Researcher: This site on a phage tail assembly protein from Campylobacterales mixes aromatic rings with acidic and basic side chains. How can a binder cover the oily parts while satisfying the charges?

The target sequence is: MKKIELSNGKTVEMREPKVKDVRAVSFEKNEEERTYLLISNLTGISNDELNELSFKDFRKLDKELQGFF

The starting minibinder is: DDDDDDDDDDDDEIIDELVDEFEDEVKKEIANNGGAAILASEANEEILQKIGEKVLSKFLARHGSDLSDRLKRKLEVSMKKAIRFVRRKLRAKQ

Predicted starting complex, target first:
Amino acid sequence: MKKIELSNGKTVEMREPKVKDVRAVSFEKNEEERTYLLISNLTGISNDELNELSFKDFRKLDKELQGFF
Amino acid sequence: DDDDDDDDDDDDEIIDELVDEFEDEVKKEIANNGGAAILASEANEEILQKIGEKVLSKFLARHGSDLSDRLKRKLEVSMKKAIRFVRRKLRAKQ
Repeated sequence: MKKIELSNGKTVEMREPKVKDVRAVSFEKNEEERTYLLISNLTGISNDELNELSFKDFRKLDKELQGFF
Repeated sequence: DDDDDDDDDDDDEIIDELVDEFEDEVKKEIANNGGAAILASEANEEILQKIGEKVLSKFLARHGSDLSDRLKRKLEVSMKKAIRFVRRKLRAKQ
């Protein structure tokens, strides 16, 4: 599990993705939408909350996710 | 082949600057006169792409002589991702 500090003052915990996490979002054919869903599932951030982030903060979460693969 | 071995941590700083400028410009467009057109348009991506092209072009003009071709490609990719992220955000608010 990683702790990620966002520029908005929140701390987000991202758990390590497993194969079943990737499979759970495989119904979504758009790769970027799969990434959004995966980040949401691993951090517990709702889609609404994820959408309220700056793209810079989203990029930080995306970068930490990519570091697991 | 290990084509990734040229990664530079300074890239993130430059990319973050670009995407901040993009989001600021989108916020200005919404606040000033374009918010209803962006929110109501089925072609939100096209409108956002035009804003992104303008922001990227201005950014490259300001920084362009210092940017490698590799970093320019990263900036282009990141702008496309930022456009899609903002489009998703705007559609969720409808």

Modeller: It approaches with helices 1 and 4. All structures and binding effects here are computed, not measured. Each variant is compared with the template, meaning the best design so far, and residues are the binder's unless I assign them to the target.

Researcher: What does D4→E + E17→K do?

Modeller: Both sit in helix 1, without steady target contact. Predicted binding is about the same, so the template stays. Neither replacement finds a partner, which probably explains why even a charge reversal is tolerated.

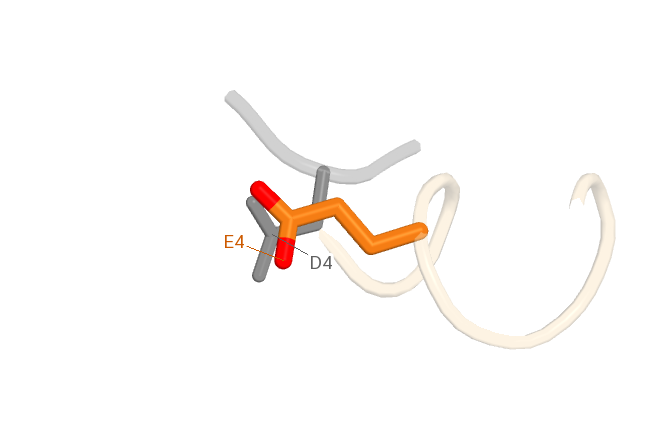
D4→E, with no target residue near enough to draw; close-ups show old side chains in gray, new ones in orange and target residues in blue. Each close-up shows one of several predicted models, with close polar atoms joined by dashes; the text follows the consensus of the predictions, so the two can differ.

Researcher: And S78→E + K81→R?

Modeller: In helix 4, S78 grazes target F55 and K81 rests against it. Predicted binding is stronger, and this becomes the template. E78 forms a salt bridge with target R59, while R81 keeps the ring contact and pairs with target D62. R81 also lies near the positive target R59, a repulsion E78 may offset. Complementary charges plausibly help, though neither mutation is isolated.

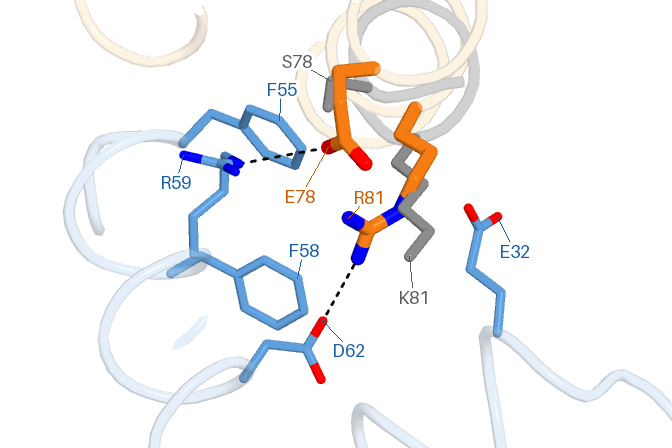
S78→E + K81→R with target E32, F55, F58, R59 and D62.

Researcher: What about E13→K + K27→D + E45→S?

Modeller: E13 and K27 in helix 1 and E45 in helix 3 have no lasting target partners. Predicted binding is essentially unchanged, and the mutations are dropped. Their side chains also stay out of the interface.

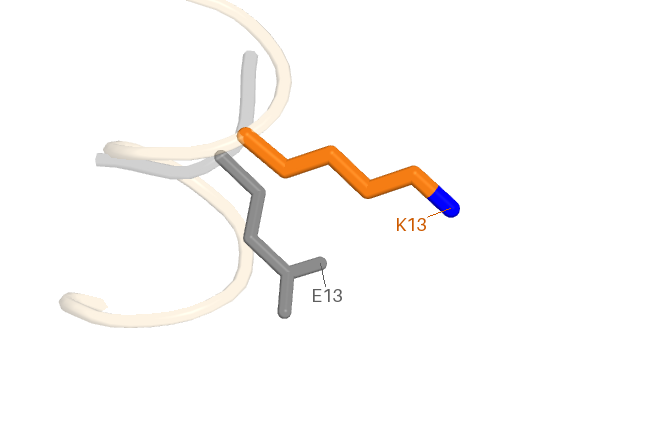
E13→K, with no target residue close enough to show.

Researcher: How does I15→E + E78→D + K89→Y fare?

Modeller: I15 in helix 1 leans on target R59, which E78 pairs with. K89 in helix 4 touches target N51 and E52 and hydrogen-bonds to the target's L53 backbone. Predicted binding is weaker. The binder shifts: E15 pairs with target K63, Y89 meets target S54 and F55, and D78 has no steady partner. Aspartate may be too short, but the movement makes blame hard to assign.

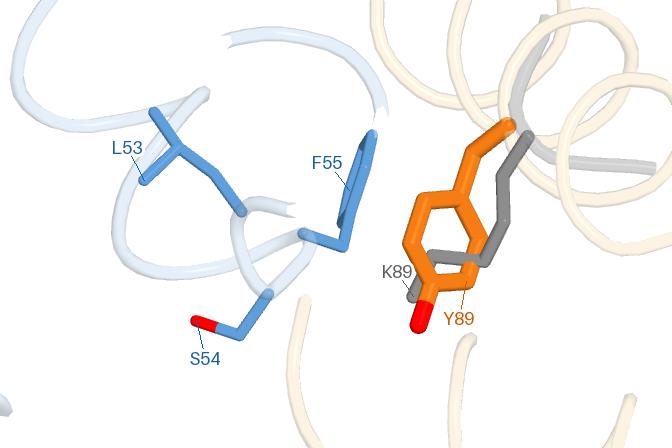
K89→Y with target L53, S54 and F55, the old binder overlaid on the new pose.

Researcher: What happens with R88→S + K93→H?

Modeller: In helix 4, R88 makes a salt bridge to target E33, lies against target Y36 and hydrogen-bonds to target N51. K93 only brushes target E52. Predicted binding is much weaker, and no reliable placement emerges. Serine lacks arginine's reach and charge, so I suspect that mutation more.

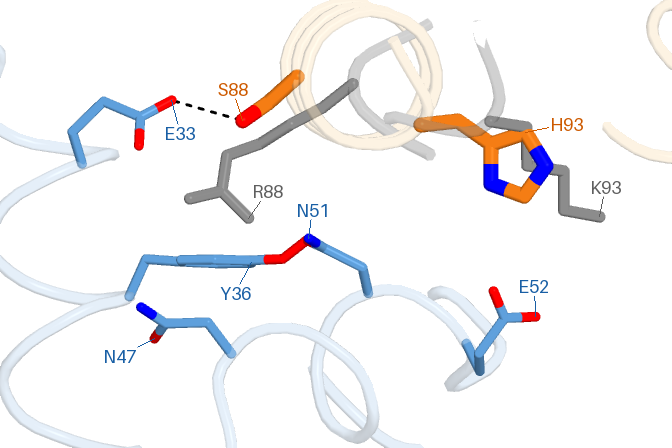
R88→S + K93→H with target E33, Y36, N47, N51 and E52.

Researcher: And E13→A + R81→Y?

Modeller: E13 is outside the interface, whereas R81 contacts target F55 and D62. This gives far weaker predicted binding. A13 remains unengaged, and Y81 sits against target E32 and F55 without the salt bridge. Losing a positive charge near target D62 is a likely cost.

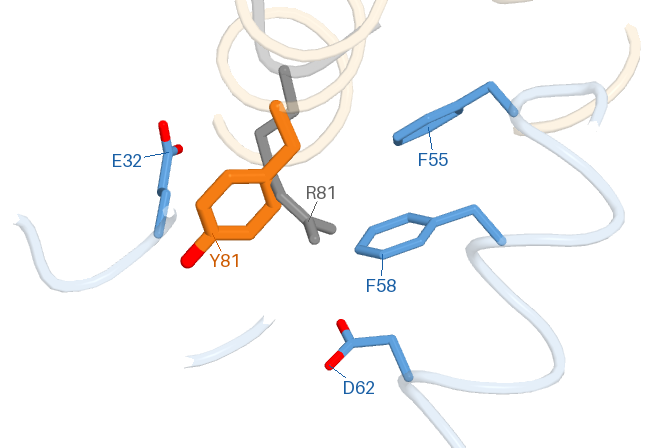
R81→Y with target E32, F55, F58 and D62.

Researcher: What of D12→Q + F85→V?

Modeller: D12 in helix 1 pairs with target R59 and K63. F85 in helix 4 nestles among target Y36, L53, F55 and F58. Predicted binding becomes much weaker, with no dependable bound structure. Glutamine removes a charge and valine fills less space than a ring, so either could contribute.

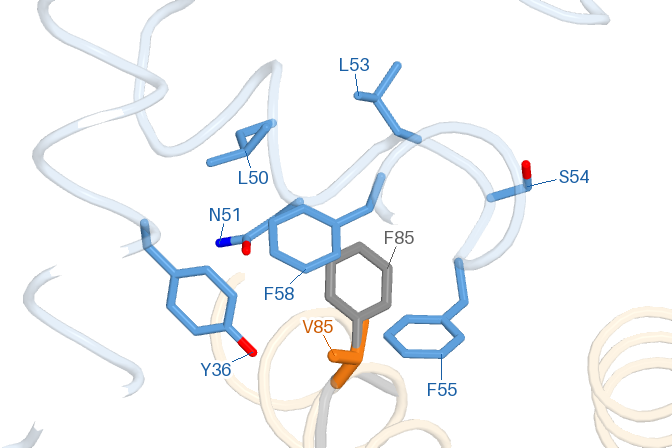
F85→V overlaid on the earlier pose, with target residues including Y36, L53, F55 and F58.

Researcher: How about D20→I + A82→E + R88→H?

Modeller: D20 in helix 1 lightly touches target K56, A82 in helix 4 abuts target F55, and R88 engages target E33, Y36 and N51. Predicted binding is far weaker, and the placement is uncertain. Glutamate may put an unwelcome charge against the ring, while histidine is shorter than arginine and mostly neutral.

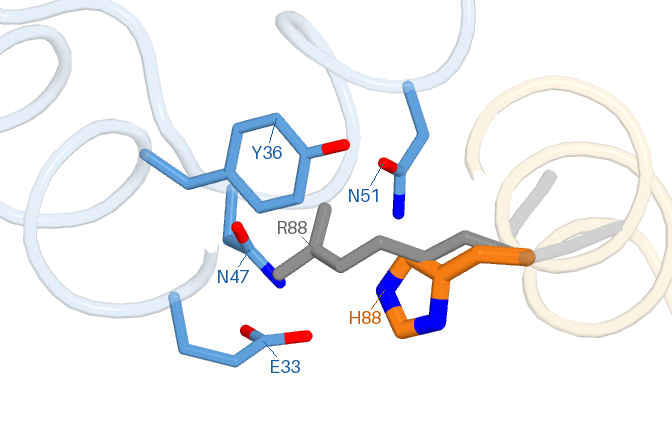
R88→H overlaid on the earlier pose, with target E33, Y36, N47 and N51.

Researcher: What does D1→S + D5→A + V19→T do?

Modeller: D1 in the opening loop and D5 in helix 1 lack steady contacts, while V19, further along that helix, touches target F55. Predicted binding is stronger, making this the template. S1 and A5 remain unengaged, and T19, similar in shape to valine, touches the same ring. The contacts do not explain the gain.

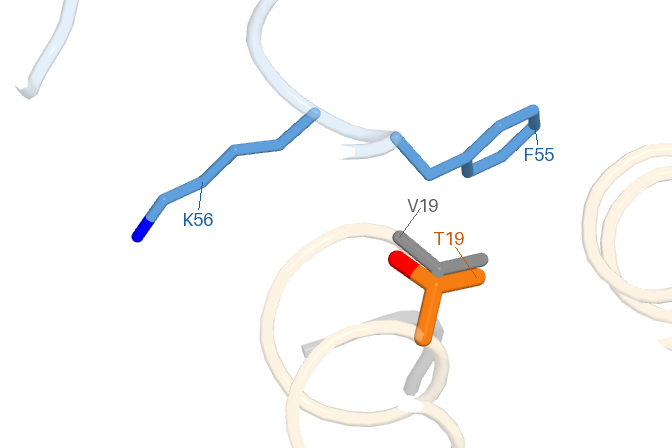
V19→T with target F55 and K56.

Researcher: And E23→F + F85→N + R88→N?

Modeller: E23 in helix 1 lies against target S54 and F55, hydrogen-bonding to the latter's backbone. F85 occupies the aromatic patch, and R88 reaches target E33, Y36 and N51. The variant's predicted binding is much weaker, without a trustworthy arrangement. Phenylalanine cannot make that hydrogen bond and asparagine supplies neither ring nor charge, so several losses probably combine.

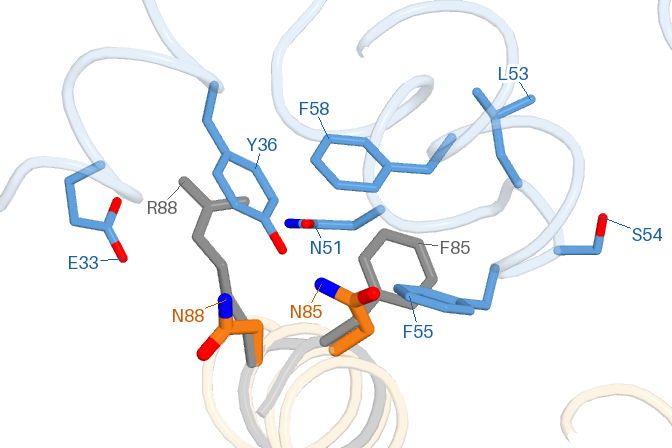
F85→N + R88→N overlaid on the earlier pose, with target residues including E33, Y36, N51, F55 and F58.

Researcher: What about E42→K + E45→S?

Modeller: E42 in a loop and E45 in helix 3 make no persistent target contact. Predicted binding holds roughly level, and the template stays. The replacements are also unpartnered, suggesting these charges matter little.

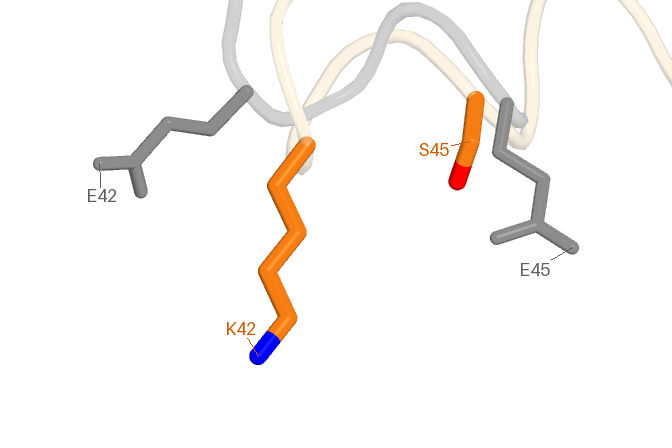
E42→K + E45→S, the old binder overlaid on the new pose, with no target residue near enough to draw.

Researcher: How does I15→E + K93→R fare?

Modeller: I15 rests on target R59, and K93 skims target E52. Predicted binding comes out weaker. E15 keeps that contact and adds a salt bridge to target R59, while R93 has no steady partner. Both variants carrying E15 lose ground, perhaps because it crowds an already acidic helix, though neither tests it alone.

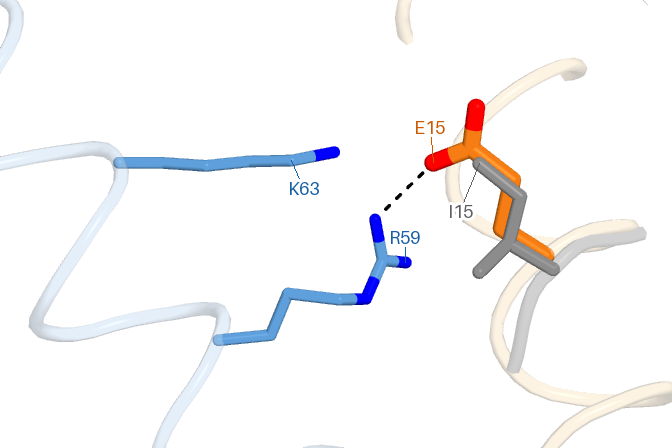
I15→E with target R59 and K63.

Researcher: What happens with R84→M + K89→E + K93→R?

Modeller: R84 in helix 4 pairs with target E32, K89 contacts target N51, E52 and the L53 backbone, and K93 just reaches target E52. Predicted binding is far weaker, leaving no credible pose. Methionine cannot form a salt bridge, and glutamate probably repels target E52 while offering no hydrogen-bond donor to the backbone.

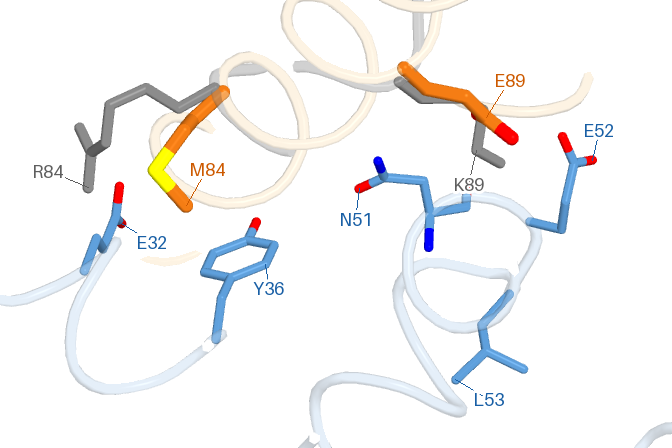
R84→M + K89→E overlaid on the earlier pose, with target E32, Y36, N51, E52 and L53.

Researcher: And D11→E + K27→D?

Modeller: Neither helix 1 residue consistently touches the target. There is little change in predicted binding, so the template is kept. The new acids find no partners either.

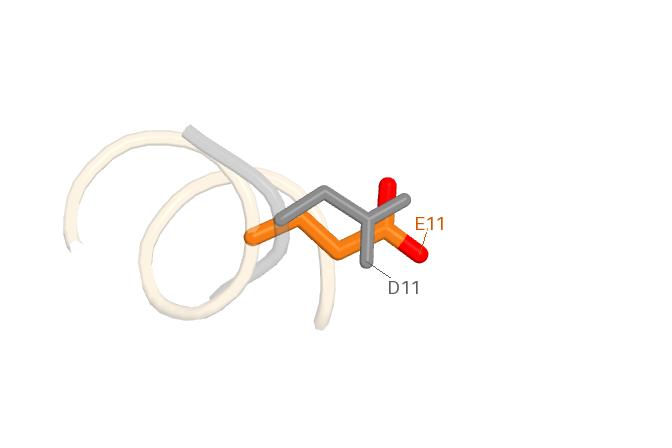
D11→E, with no target residue within drawing distance.

Researcher: What of R84→V + R88→A + K89→N?

Modeller: These basic residues meet target E32, E33 and E52 respectively, among other contacts. Much weaker binding is predicted. V84 still touches target E32 and N89 target N51, but A88 reaches nothing steadily. The salt bridges and hydrogen bonds at these positions disappear, which probably accounts for the drop.

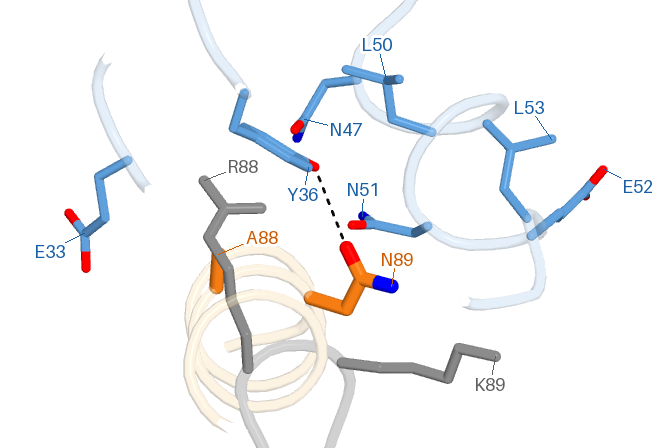
R88→A + K89→N with target residues including E33, Y36, N51, E52 and L53.

Researcher: How about R88→F + K93→N?

Modeller: R88 engages target E33, Y36 and N51, while K93 has a glancing contact with target E52. Predicted binding is far weaker. F88 still lies against target E33 and Y36 but loses the polar bonds, and N93 hydrogen-bonds to target N51. Bulk alone apparently cannot replace arginine.

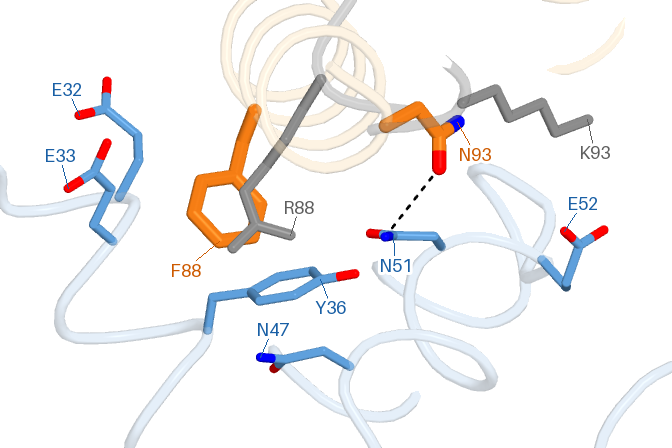
R88→F + K93→N with target E32, E33, Y36, N47, N51 and E52.

Researcher: Which design comes out best?

Modeller: The one carrying D1→S + D5→A + V19→T + S78→E + K81→R. Its predicted binding is much stronger than the starting design's, and its interface is modelled with confidence.

Its sequence is: SDDDADDDDDDDEIIDELTDEFEDEVKKEIANNGGAAILASEANEEILQKIGEKVLSKFLARHGSDLSDRLKRKLEVEMKRAIRFVRRKLRAKQ

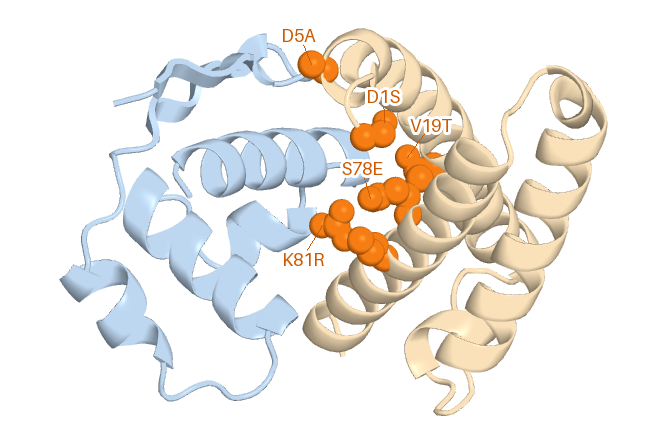
The final complex, with the target pale blue, the binder pale orange and side chains that differ from the start as orange spheres.

Researcher: So what does this target want from a binder?

Modeller: The predictions favor an aromatic centre bordered by matched charges. On helix 4, F85 fits among target Y36, L53, F55 and F58, with small A82 alongside. Long basic side chains suit positions 81, 84, 88 and 89, facing target D62, E32, E33 and E52, while glutamate at 78 reaches target R59. On helix 1, acidic D12, D16 and D20 meet the target's K56, R59 and K63 patch, E23 bonds to the target's F55 backbone, and uncharged I15 and T19 provide packing.

The predictions disfavor shrinking F85, placing acids at 15, 82 or 89, and stripping positive charge from helix 4's contact face. Every variant replacing R88 has much weaker predicted binding. Because the mutations come in groups, each single-position preference remains an inference.